Interviewer: The target is a YezG family immunity protein from Veillonella, or possibly one domain of it: VLAKNYTAIDKAFKLKHKSLESELEKHYNKVAKSIYKLTPLNWHHAKLHFDMNIDNPSVELLVYKTEDDSYITKYVENNDEEPAIISEVMYDLKNEILAMIETFKFYNQNPFSGLVYTLTFNGEVSLELTYGDK

The starting minibinder is: MSSPRYALTEEELERFIREAEERFGARVEVERDGKELVVIYRFPDGGTLIVYFEIDDEGRLVITRIIFRNLKSAIRFFYSMGFLEEFEEERRQ

In silico complex, binder last:
């Protein structure tokens, strides 16, 4: 049921809307900064995958050299064969994605089954949300 | 808790497009390929919202994928229209 007080509802809506955008932008930018720590000099885009349908979700970062090629580098959490700094960055990425998901939940956004954050070499970011049980 | 499925009627989609154009200044493109429908909202600040639908046997537009580019206007529009808010009100009674 829509509220009876138009002015109060309008103010609450604007405050909620502004806060969600501001909080998402903070997470958005922090994720980008962390990804830049792992990209090589010659890359096109990077995709950070997070699957909500598994019991112990983890992040996976795929780095691409061109728009349409397969990935050239794959980073996963807790890979003992890689330098500790990489594990630290992957942990930071996971925490930021989890915080972003909590921001969506706090602002009453409906749950999604998958999330892909894409950063392009020119600084452009996209966020893909997938719905469904599969 | 399972992932709910969200759908729009054709009338609701037409309303969302009209609001995007009239209140947000967006340019809207609609592409259809069989049972798949893609609606692209391009906002003046460069933000883009892309919503993928699968048309079910009852003719409803089931949301399968949402892409936000240059998040600002896209997320504001998405949230303001309540693409998913109506489902919570229906459930609560």
């Amino acid at each position: 049921v829509l509220a009876k007080n138009y002015t109060a509802i309008d103010k609450a809506f604007k405050l909620k809307h502004k806060s969600l955008e501001s909080e998402l932008e903070k997470h958005y930018n922090k994720v980008a900064k962390s990804i830049y720590k792992l990209t090589p000099l010659n890359w096109h885009h990077a995709k950070l995958h997070f699957d909500m349908n598994i019991d112990n979700p983890s992040v996976e970062l795929l780095v691409y050299k061109t728009e349409d090629d397969s990935y050239i580098t794959k980073y996963v959490e807790n890979n003992d064969e890689e330098p500790a700094i990489i594990s630290e960055v992957m942990y930071d990425l996971k925490n930021e994605i989890l915080a972003m998901i909590e921001t969506f939940k706090f602002y009453n956004q409906n749950p999604f089954s998958g999330l892909v954050y894409t950063l392009t070499f020119n600084g452009e970011v996209s966020l893909e949300l997938t719905y469904g049980d599969k | 808790m399972s992932s709910p499925r969200y759908a729009l009627t054709e009338e609701e989609l037409e309303r969302f497009i009209r609001e995007a154009e009239e209140r947000f200044g967006a340019r809207v493109e609609v592409e259809r390929d069989g049972k798949e429908l893609v609606v692209i909202y391009r906002f003046p600040d460069g933000g883009t919202l892309i919503v993928y639908f699968e048309i079910d046997d009852e003719g409803r537009l089931v949301i399968t994928r949402i892409i936000f580019r240059n998040l600002k206007s896209a997320i504001r529009f998405f949230y303001s229209m309540g693409f998913l808010e109506e489902f919570e009100e229906e459930r609560r009674q």

Designer: All the structures and binding changes here are computed predictions, not measurements.

Interviewer: The first candidate changes the binder's threonine 64 to leucine and tyrosine 79 to phenylalanine. Is it going to bind worse?

Designer: No, about equally, by prediction. In the binder's fourth strand, position 64 loses its backbone hydrogen bond to the target's Tyr131. In the second helix, Phe79 keeps tyrosine's contacts with the target's Leu20 and Gln109 and adds His17 and Phe104. Loss and gain may cancel. The starting design remains the incumbent.

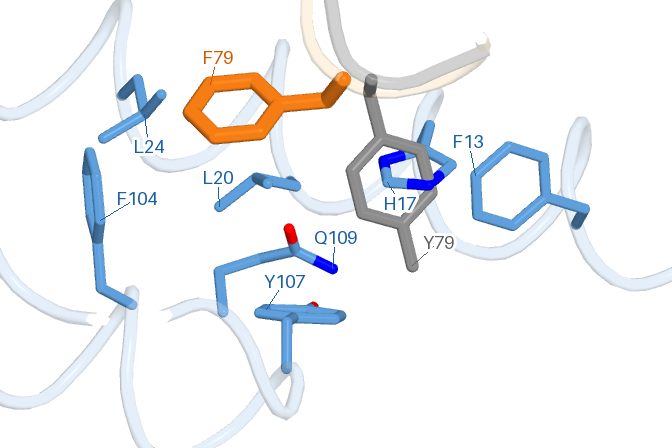
Tyrosine 79 to phenylalanine near the target's His17, Leu20, Phe104 and Gln109, with the old side chain gray, the new orange and target residues blue. Here and below, any dashes link polar atoms that lie close in one sampled model; the text goes by what most predictions agree on, which may be fewer bonds.

Interviewer: Is binding impaired by isoleucine 67 to histidine with arginine 69 to tyrosine?

Designer: Yes, it's predicted to be impaired. Ile67, in the fourth strand, rests against the target's Glu128, and Arg69, in the following loop, against its Ser126. The candidate has no reliable docking position, so I can't single out either change.

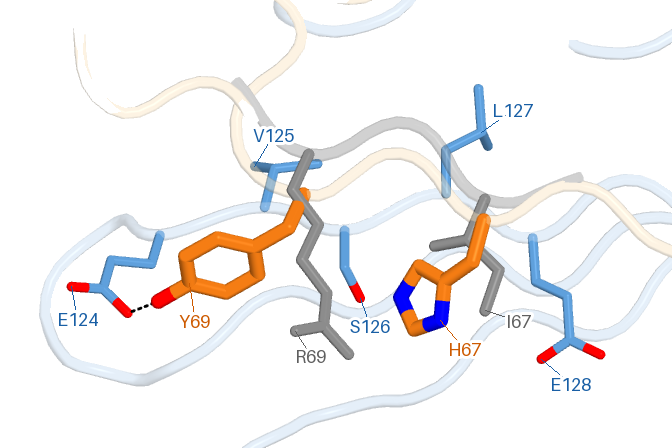
Isoleucine 67 to histidine and arginine 69 to tyrosine, beside target residues Glu124 to Glu128.

Interviewer: Is binding lost with serine 3 to aspartate and phenylalanine 68 to tryptophan?

Designer: Yes, predicted binding declines. The binder's Ser3, in its opening loop, contacts the target's Gly132 and Asp133, while Phe68 pairs its backbone with the target's Leu127. Charge repulsion from Asp133 or tryptophan's bulk could be responsible, but the new complex is too uncertain to tell.

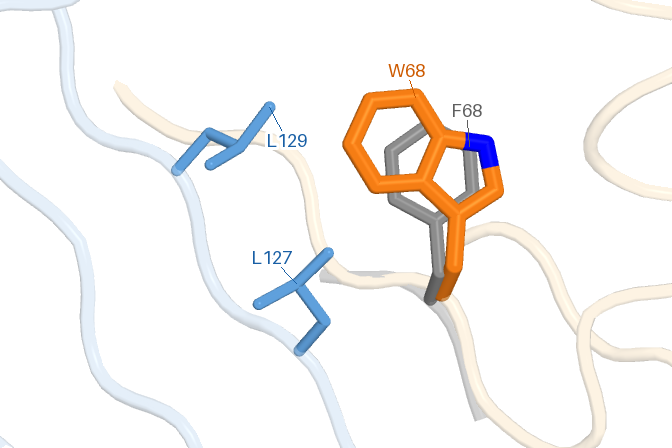
Phenylalanine 68 to tryptophan, with the target's Leu127 and Leu129.

Interviewer: Were the binder to carry phenylalanine 68 to tyrosine and glutamate 89 to isoleucine, how would it fare?

Designer: Likely worse than the incumbent, with no dependable pose. The binder's Glu89, in the second helix, has no lasting target contact to lose. That makes me suspect the added hydroxyl at 68, near the target's leucines, though the changes aren't separated.

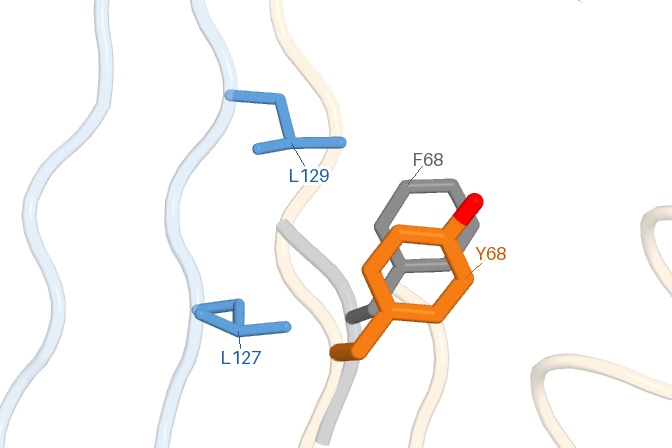
Phenylalanine 68 to tyrosine, with the target's Leu127 and Leu129.

Interviewer: My colleague thinks glutamate 88 to arginine binds more poorly. Is that true?

Designer: No, predicted binding is comparable. Glu88, in the second helix, only grazes the target's Asn108 and Asn110, and arginine finds no steady partner. Charge seems to matter little at this fringe, and the incumbent stays.

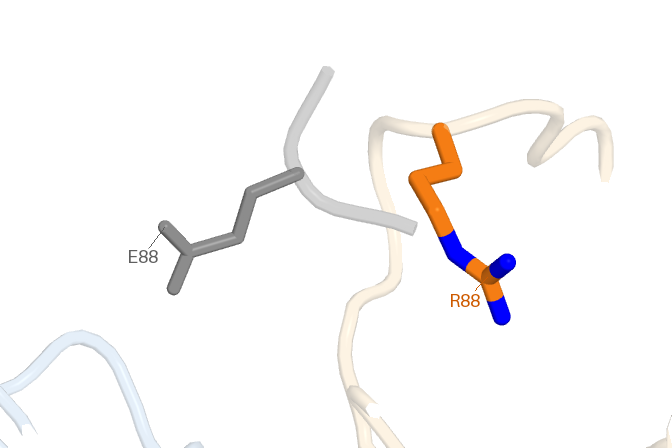
Glutamate 88 to arginine, with the old binder overlaid on the new pose and no target residue near enough to draw.

Interviewer: What happens if we go with arginine 69 to serine?

Designer: Predicted binding improves, giving a new incumbent. Arginine leans on the target's Ser126, whereas serine just brushes it and Val125. The binder shifts, giving up hydrogen bonds to the target's Val125 and Asn110, while its Phe83 and Phe87 reach the target's Phe13 and Ile9. Perhaps the smaller loop residue lets the second helix settle against that hydrophobic surface.

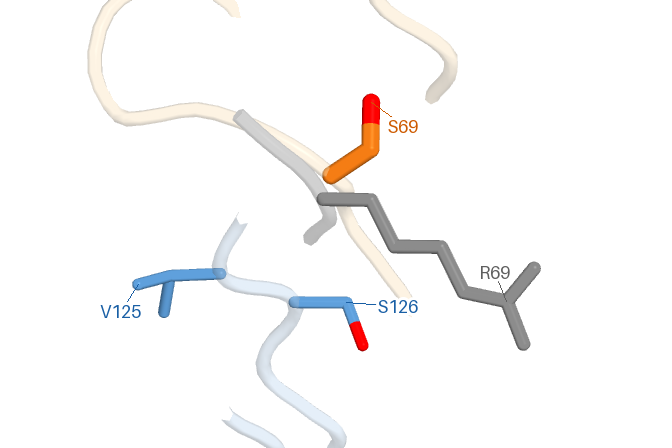
Arginine 69 to serine, beside the target's Val125 and Ser126.

Interviewer: Is the phenylalanine 68 to valine variant going to bind worse?

Designer: Yes, far worse in the prediction, with no trustworthy placement. Besides pairing backbones, the incumbent's Phe68 lies against the target's Leu127 and Leu129. Valine is probably too short to cover them. With the tryptophan and tyrosine candidates, this suggests a site fitted closely to phenylalanine.

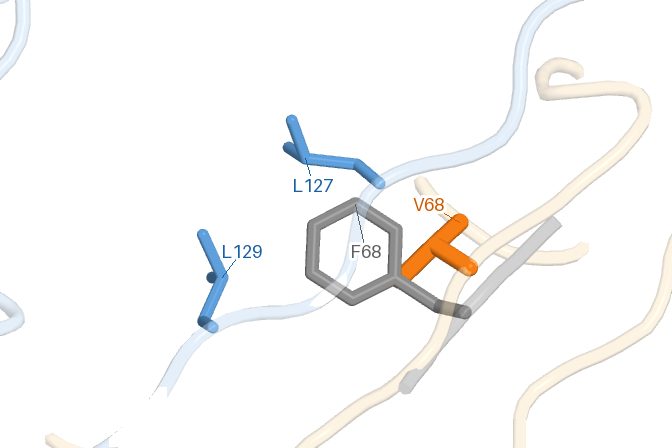
Phenylalanine 68 to valine, with the target's Leu127 and Leu129.

Interviewer: Is binding impaired by leucine 71 to tyrosine with lysine 72 to arginine?

Designer: Yes, severely, the model predicts. Early in the second helix, Leu71 nestles against the target's Leu24 and Glu25, while Lys72 only skims its His17 and Glu21. Tyrosine may crowd a snug site, but with two changes and no clear pose, that's a guess.

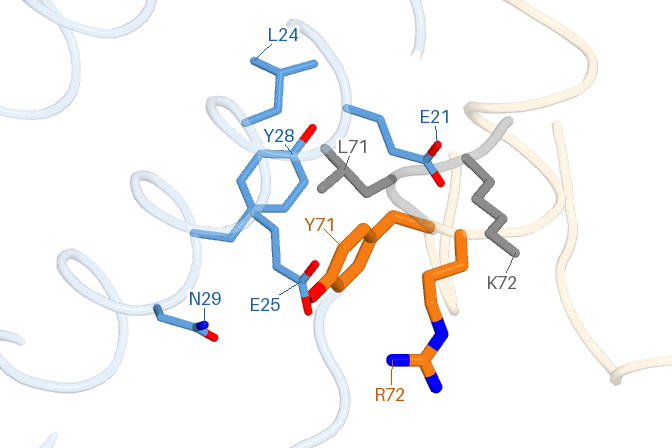
Leucine 71 to tyrosine and lysine 72 to arginine, near the target's Glu21, Leu24, Glu25 and Tyr28.

Interviewer: Is binding lost with glutamate 19 to phenylalanine and isoleucine 75 to methionine?

Designer: No, there's a large predicted gain, and both changes carry forward. In the first helix, position 19 goes from no steady contact to lightly touching the target's Tyr6. In the second, Met75 keeps isoleucine's contacts with the target's His17, Leu20 and Glu21 but leaves Leu24. The pose shifts, bringing the binder's Phe78 onto His17 and Leu20. Flexible methionine may ease that reseating, though neither change is isolated.

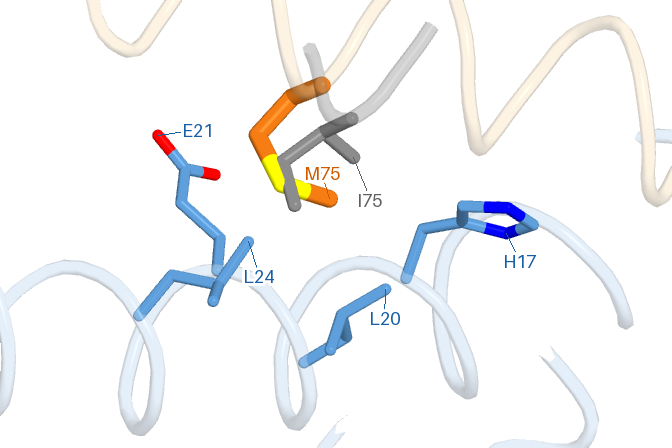
Isoleucine 75 to methionine, among the target's His17, Leu20, Glu21 and Leu24.

Interviewer: How would a binder with phenylalanine 19 to isoleucine and glutamate 90 to methionine fare?

Designer: Likely on par with the incumbent, which stays. Phe19 has only that light touch on the target's Tyr6, and Glu90, late in the second helix, grazes its Asn5 and Ile9. Neither replacement holds a contact, so the ring at 19 looks dispensable here.

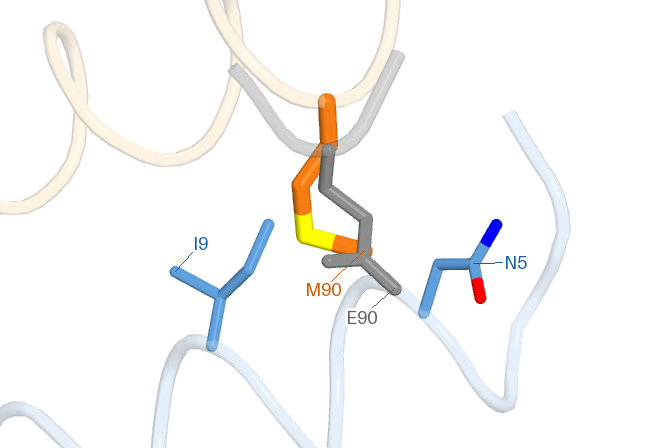
Glutamate 90 to methionine, near the target's Asn5 and Ile9.

Interviewer: My colleague expects poorer binding from arginine 5 to lysine with glutamate 86 to valine. Do you agree?

Designer: No, it's predicted to bind more strongly and becomes the incumbent. Loop position 5 trades a backbone hydrogen bond with the target's Asn110 for a hydrogen bond with its Asn108. In the second helix, Glu86 lies against the target's Ile9 and Phe13, and valine keeps only Phe13. Removing a charge from that oily patch plausibly helps, but either change could contribute.

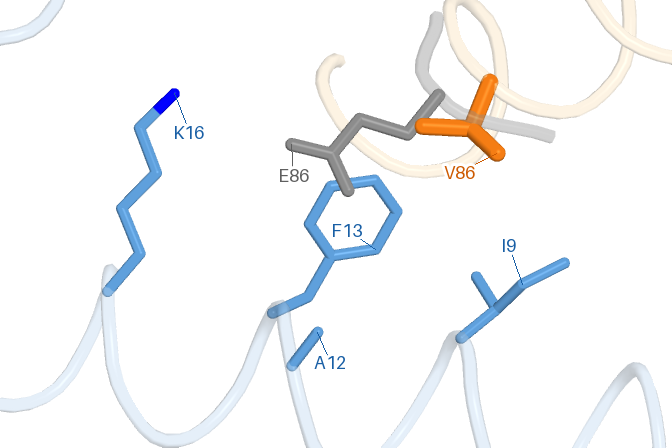
Glutamate 86 to valine, near the target's Ile9, Ala12, Phe13 and Lys16.

Interviewer: What happens with the binder's tyrosine 6 to glutamine?

Designer: Predicted binding gets weaker. This loop tyrosine hydrogen-bonds to the target's Gln109 and sits against its Asn110 and Tyr131. Glutamine retains only Asn110, presumably lacking the ring's reach and flat surface.

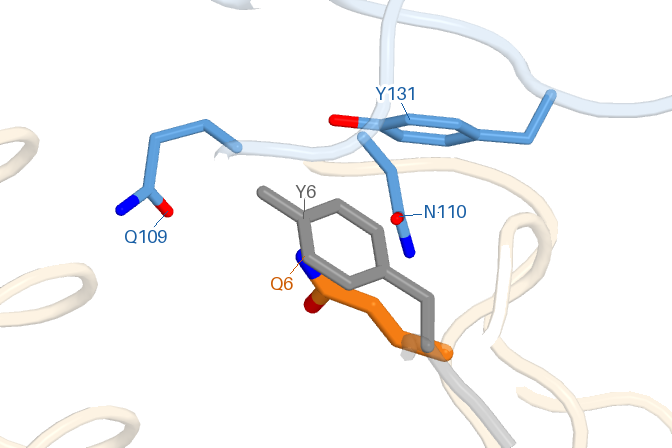
The binder's tyrosine 6 to glutamine, with the target's Gln109, Asn110 and Tyr131.

Interviewer: Is tyrosine 6 to glutamine together with arginine 65 to lysine going to bind worse?

Designer: Yes, the prediction is worse than the incumbent. In the fourth strand, Lys65 preserves arginine's salt bridge with the target's Glu128. The binder's Gln6 now reaches the target's Tyr131 but still lacks the bond to Gln109. Losing the tyrosine is the likelier cause, since that alone lowers predicted binding.

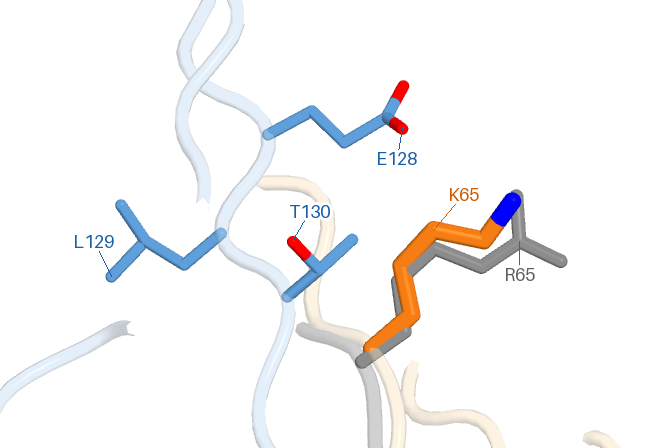
Arginine 65 to lysine, beside the target's Glu128, Leu129 and Thr130.

Interviewer: Is binding impaired by tyrosine 79 to lysine?

Designer: Yes, heavily, by prediction. The binder's Tyr79 now hydrogen-bonds to the target's Asp10 and rests on its Lys14 and His17. Lysine makes a salt bridge with Asp10 and touches Phe13, but the binder's Phe83 and Val86 come off Phe13, and Met75 off His17. The charge pair apparently can't repay that lost packing.

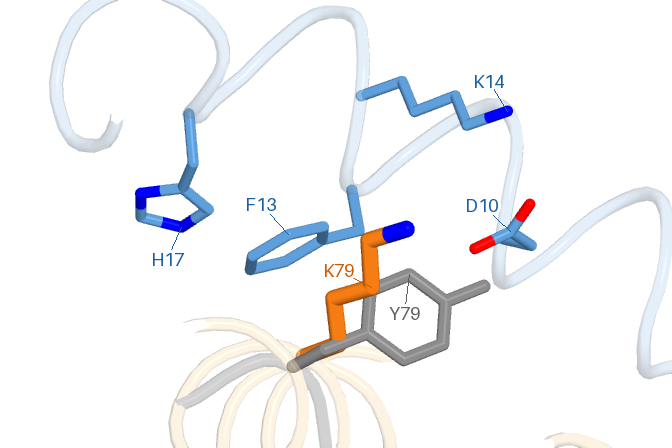
Tyrosine 79 to lysine, among the target's Asp10, Phe13, Lys14 and His17.

Interviewer: Is binding lost with isoleucine 66 to glutamine?

Designer: Yes, predicted binding declines sharply. Ile66, in the fourth strand, pairs backbones with the target's Leu129 and lies against its Tyr131. Glutamine keeps both and adds a hydrogen bond to Tyr131, yet the pose moves and the binder's Leu71 leaves the target's Leu24 and Glu25. I infer that a hydrophobic side chain here keeps the binder properly seated.

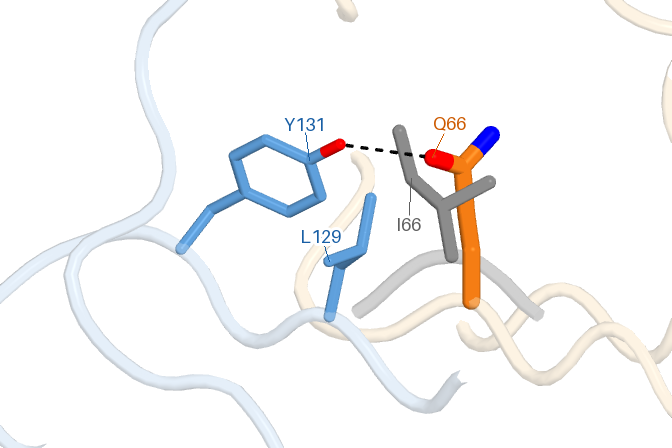
Isoleucine 66 to glutamine, with the target's Leu129 and Tyr131.

Interviewer: How would the incumbent fare with tyrosine 79 to phenylalanine alone?

Designer: Likely about the same, so tyrosine stays. Phenylalanine gives up the hydrogen bond to the target's Asp10 and the contact with Lys14, but sits against its Phe13 and His17. The ring seems to matter more than the hydroxyl.

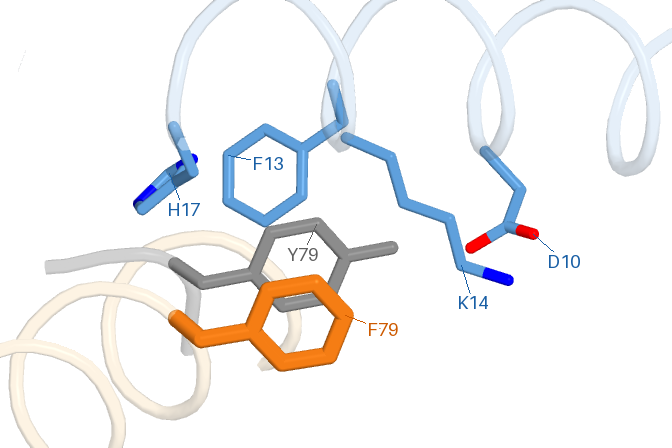
Tyrosine 79 to phenylalanine, among the target's Asp10, Phe13, Lys14 and His17.

Interviewer: My colleague thinks proline 4 to isoleucine with tyrosine 79 to histidine binds more poorly. What's your opinion?

Designer: The prediction agrees, by a wide margin. Loop residue Pro4 only brushes the target's Asn110, and isoleucine makes no steady contact. His79 leaves the target's Asp10 for Phe13, His17 and Leu20, and the binder shifts, pulling its Leu71 and Met75 off some of their partners. A smaller, more polar ring may suit this site badly, though losing the rigid proline could also matter.

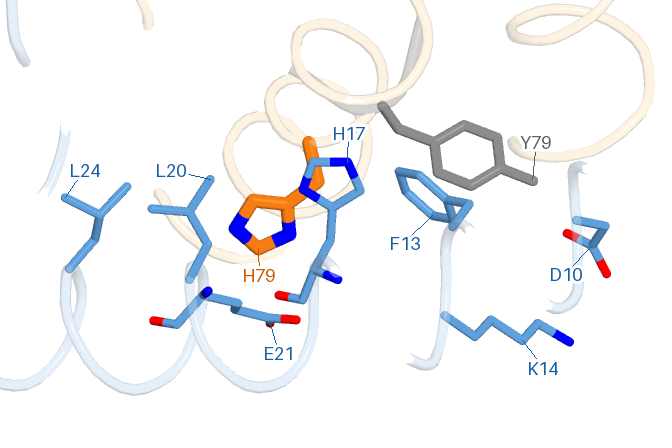
Tyrosine 79 to histidine, near the target's Asp10, Phe13, His17 and Leu20.

Interviewer: What happens if we go with glycine 82 to phenylalanine?

Designer: Predicted binding improves, and this becomes the incumbent. Glycine, in the second helix, scarcely reaches the target's Phe13. Phenylalanine spreads across its Ile9, Ala12, Phe13 and His17, while the binder's Met75 and Phe78 also gain Phe13, although Met75 and Tyr79 lose His17. The ring probably fills a hydrophobic gap between the helices.

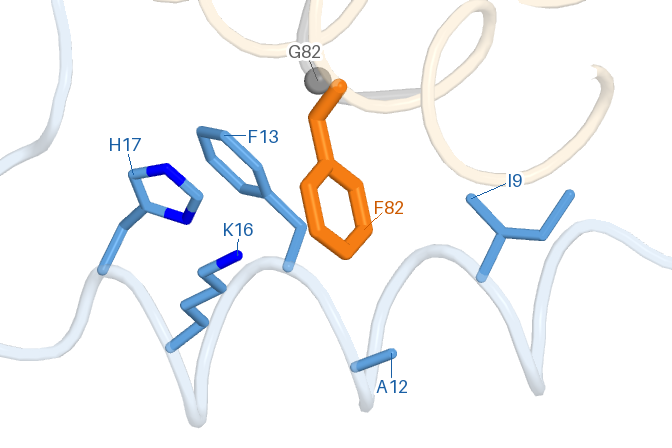
Glycine 82 to phenylalanine, facing the target's Ile9, Ala12, Phe13, Lys16 and His17.

Interviewer: Is serine 2 to leucine with arginine 65 to lysine going to bind worse?

Designer: No, about equally in the model, so neither is kept. Loop position 2 holds no target contact either way, and Lys65 again maintains the salt bridge with the target's Glu128. Either positive side chain seems to serve.

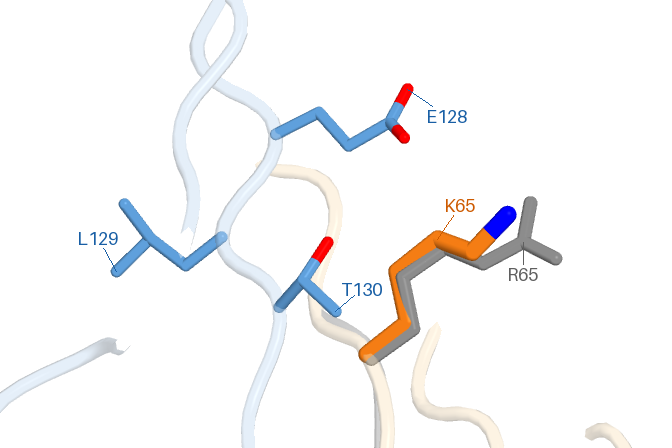
Arginine 65 to lysine, beside the target's Glu128, Leu129 and Thr130.

Interviewer: Which design is best overall?

Designer: The one carrying Lys5, Phe19, Ser69, Met75, Phe82 and Val86. Its interface is confidently modelled, and it's predicted to bind far better than the start: MSSPKYALTEEELERFIRFAEERFGARVEVERDGKELVVIYRFPDGGTLIVYFEIDDEGRLVITRIIFSNLKSAMRFFYSMFFLEVFEEERRQ

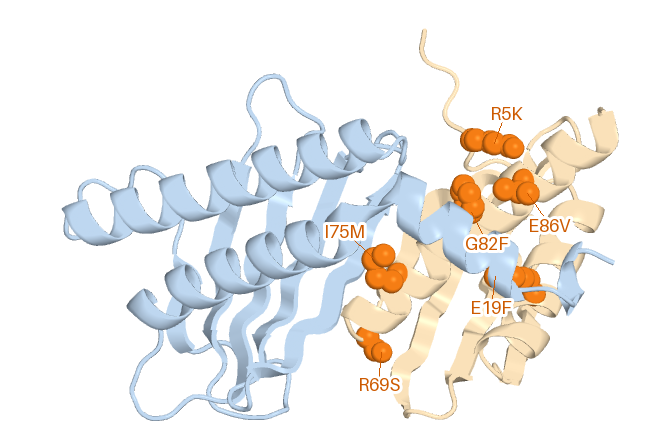
The final complex, with the target pale blue, the binder pale orange and side chains that differ from the start as orange spheres.

Interviewer: So what does this target want from a binder?

Designer: The predictions favor a paired strand beside a hydrophobic helix face. Binder positions 64, 66 and 68 hydrogen-bond through their backbones to the target's Tyr131, Leu129 and Leu127. That strand does best with hydrophobic isoleucine at 66 and phenylalanine at 68. Arginine or lysine at 65 meets the target's Glu128, and small serine outdoes arginine at 69.

On the helix, the binder's Leu71, Met75, Phe78, Phe82 and Phe83 cover the target's helical surface from Ile9 to Tyr28, with Phe13 at the hub. Position 79 favors tyrosine or phenylalanine, and the binder's Tyr6 suits the site formed by the target's Gln109, Asn110 and Tyr131.

The predictions argue against shrinking or enlarging Phe68, though the larger rings appear only alongside other changes. Above all, they disfavor trading the side chain at 66 or 79 for a more polar one, even when it offers a new hydrogen bond or salt bridge.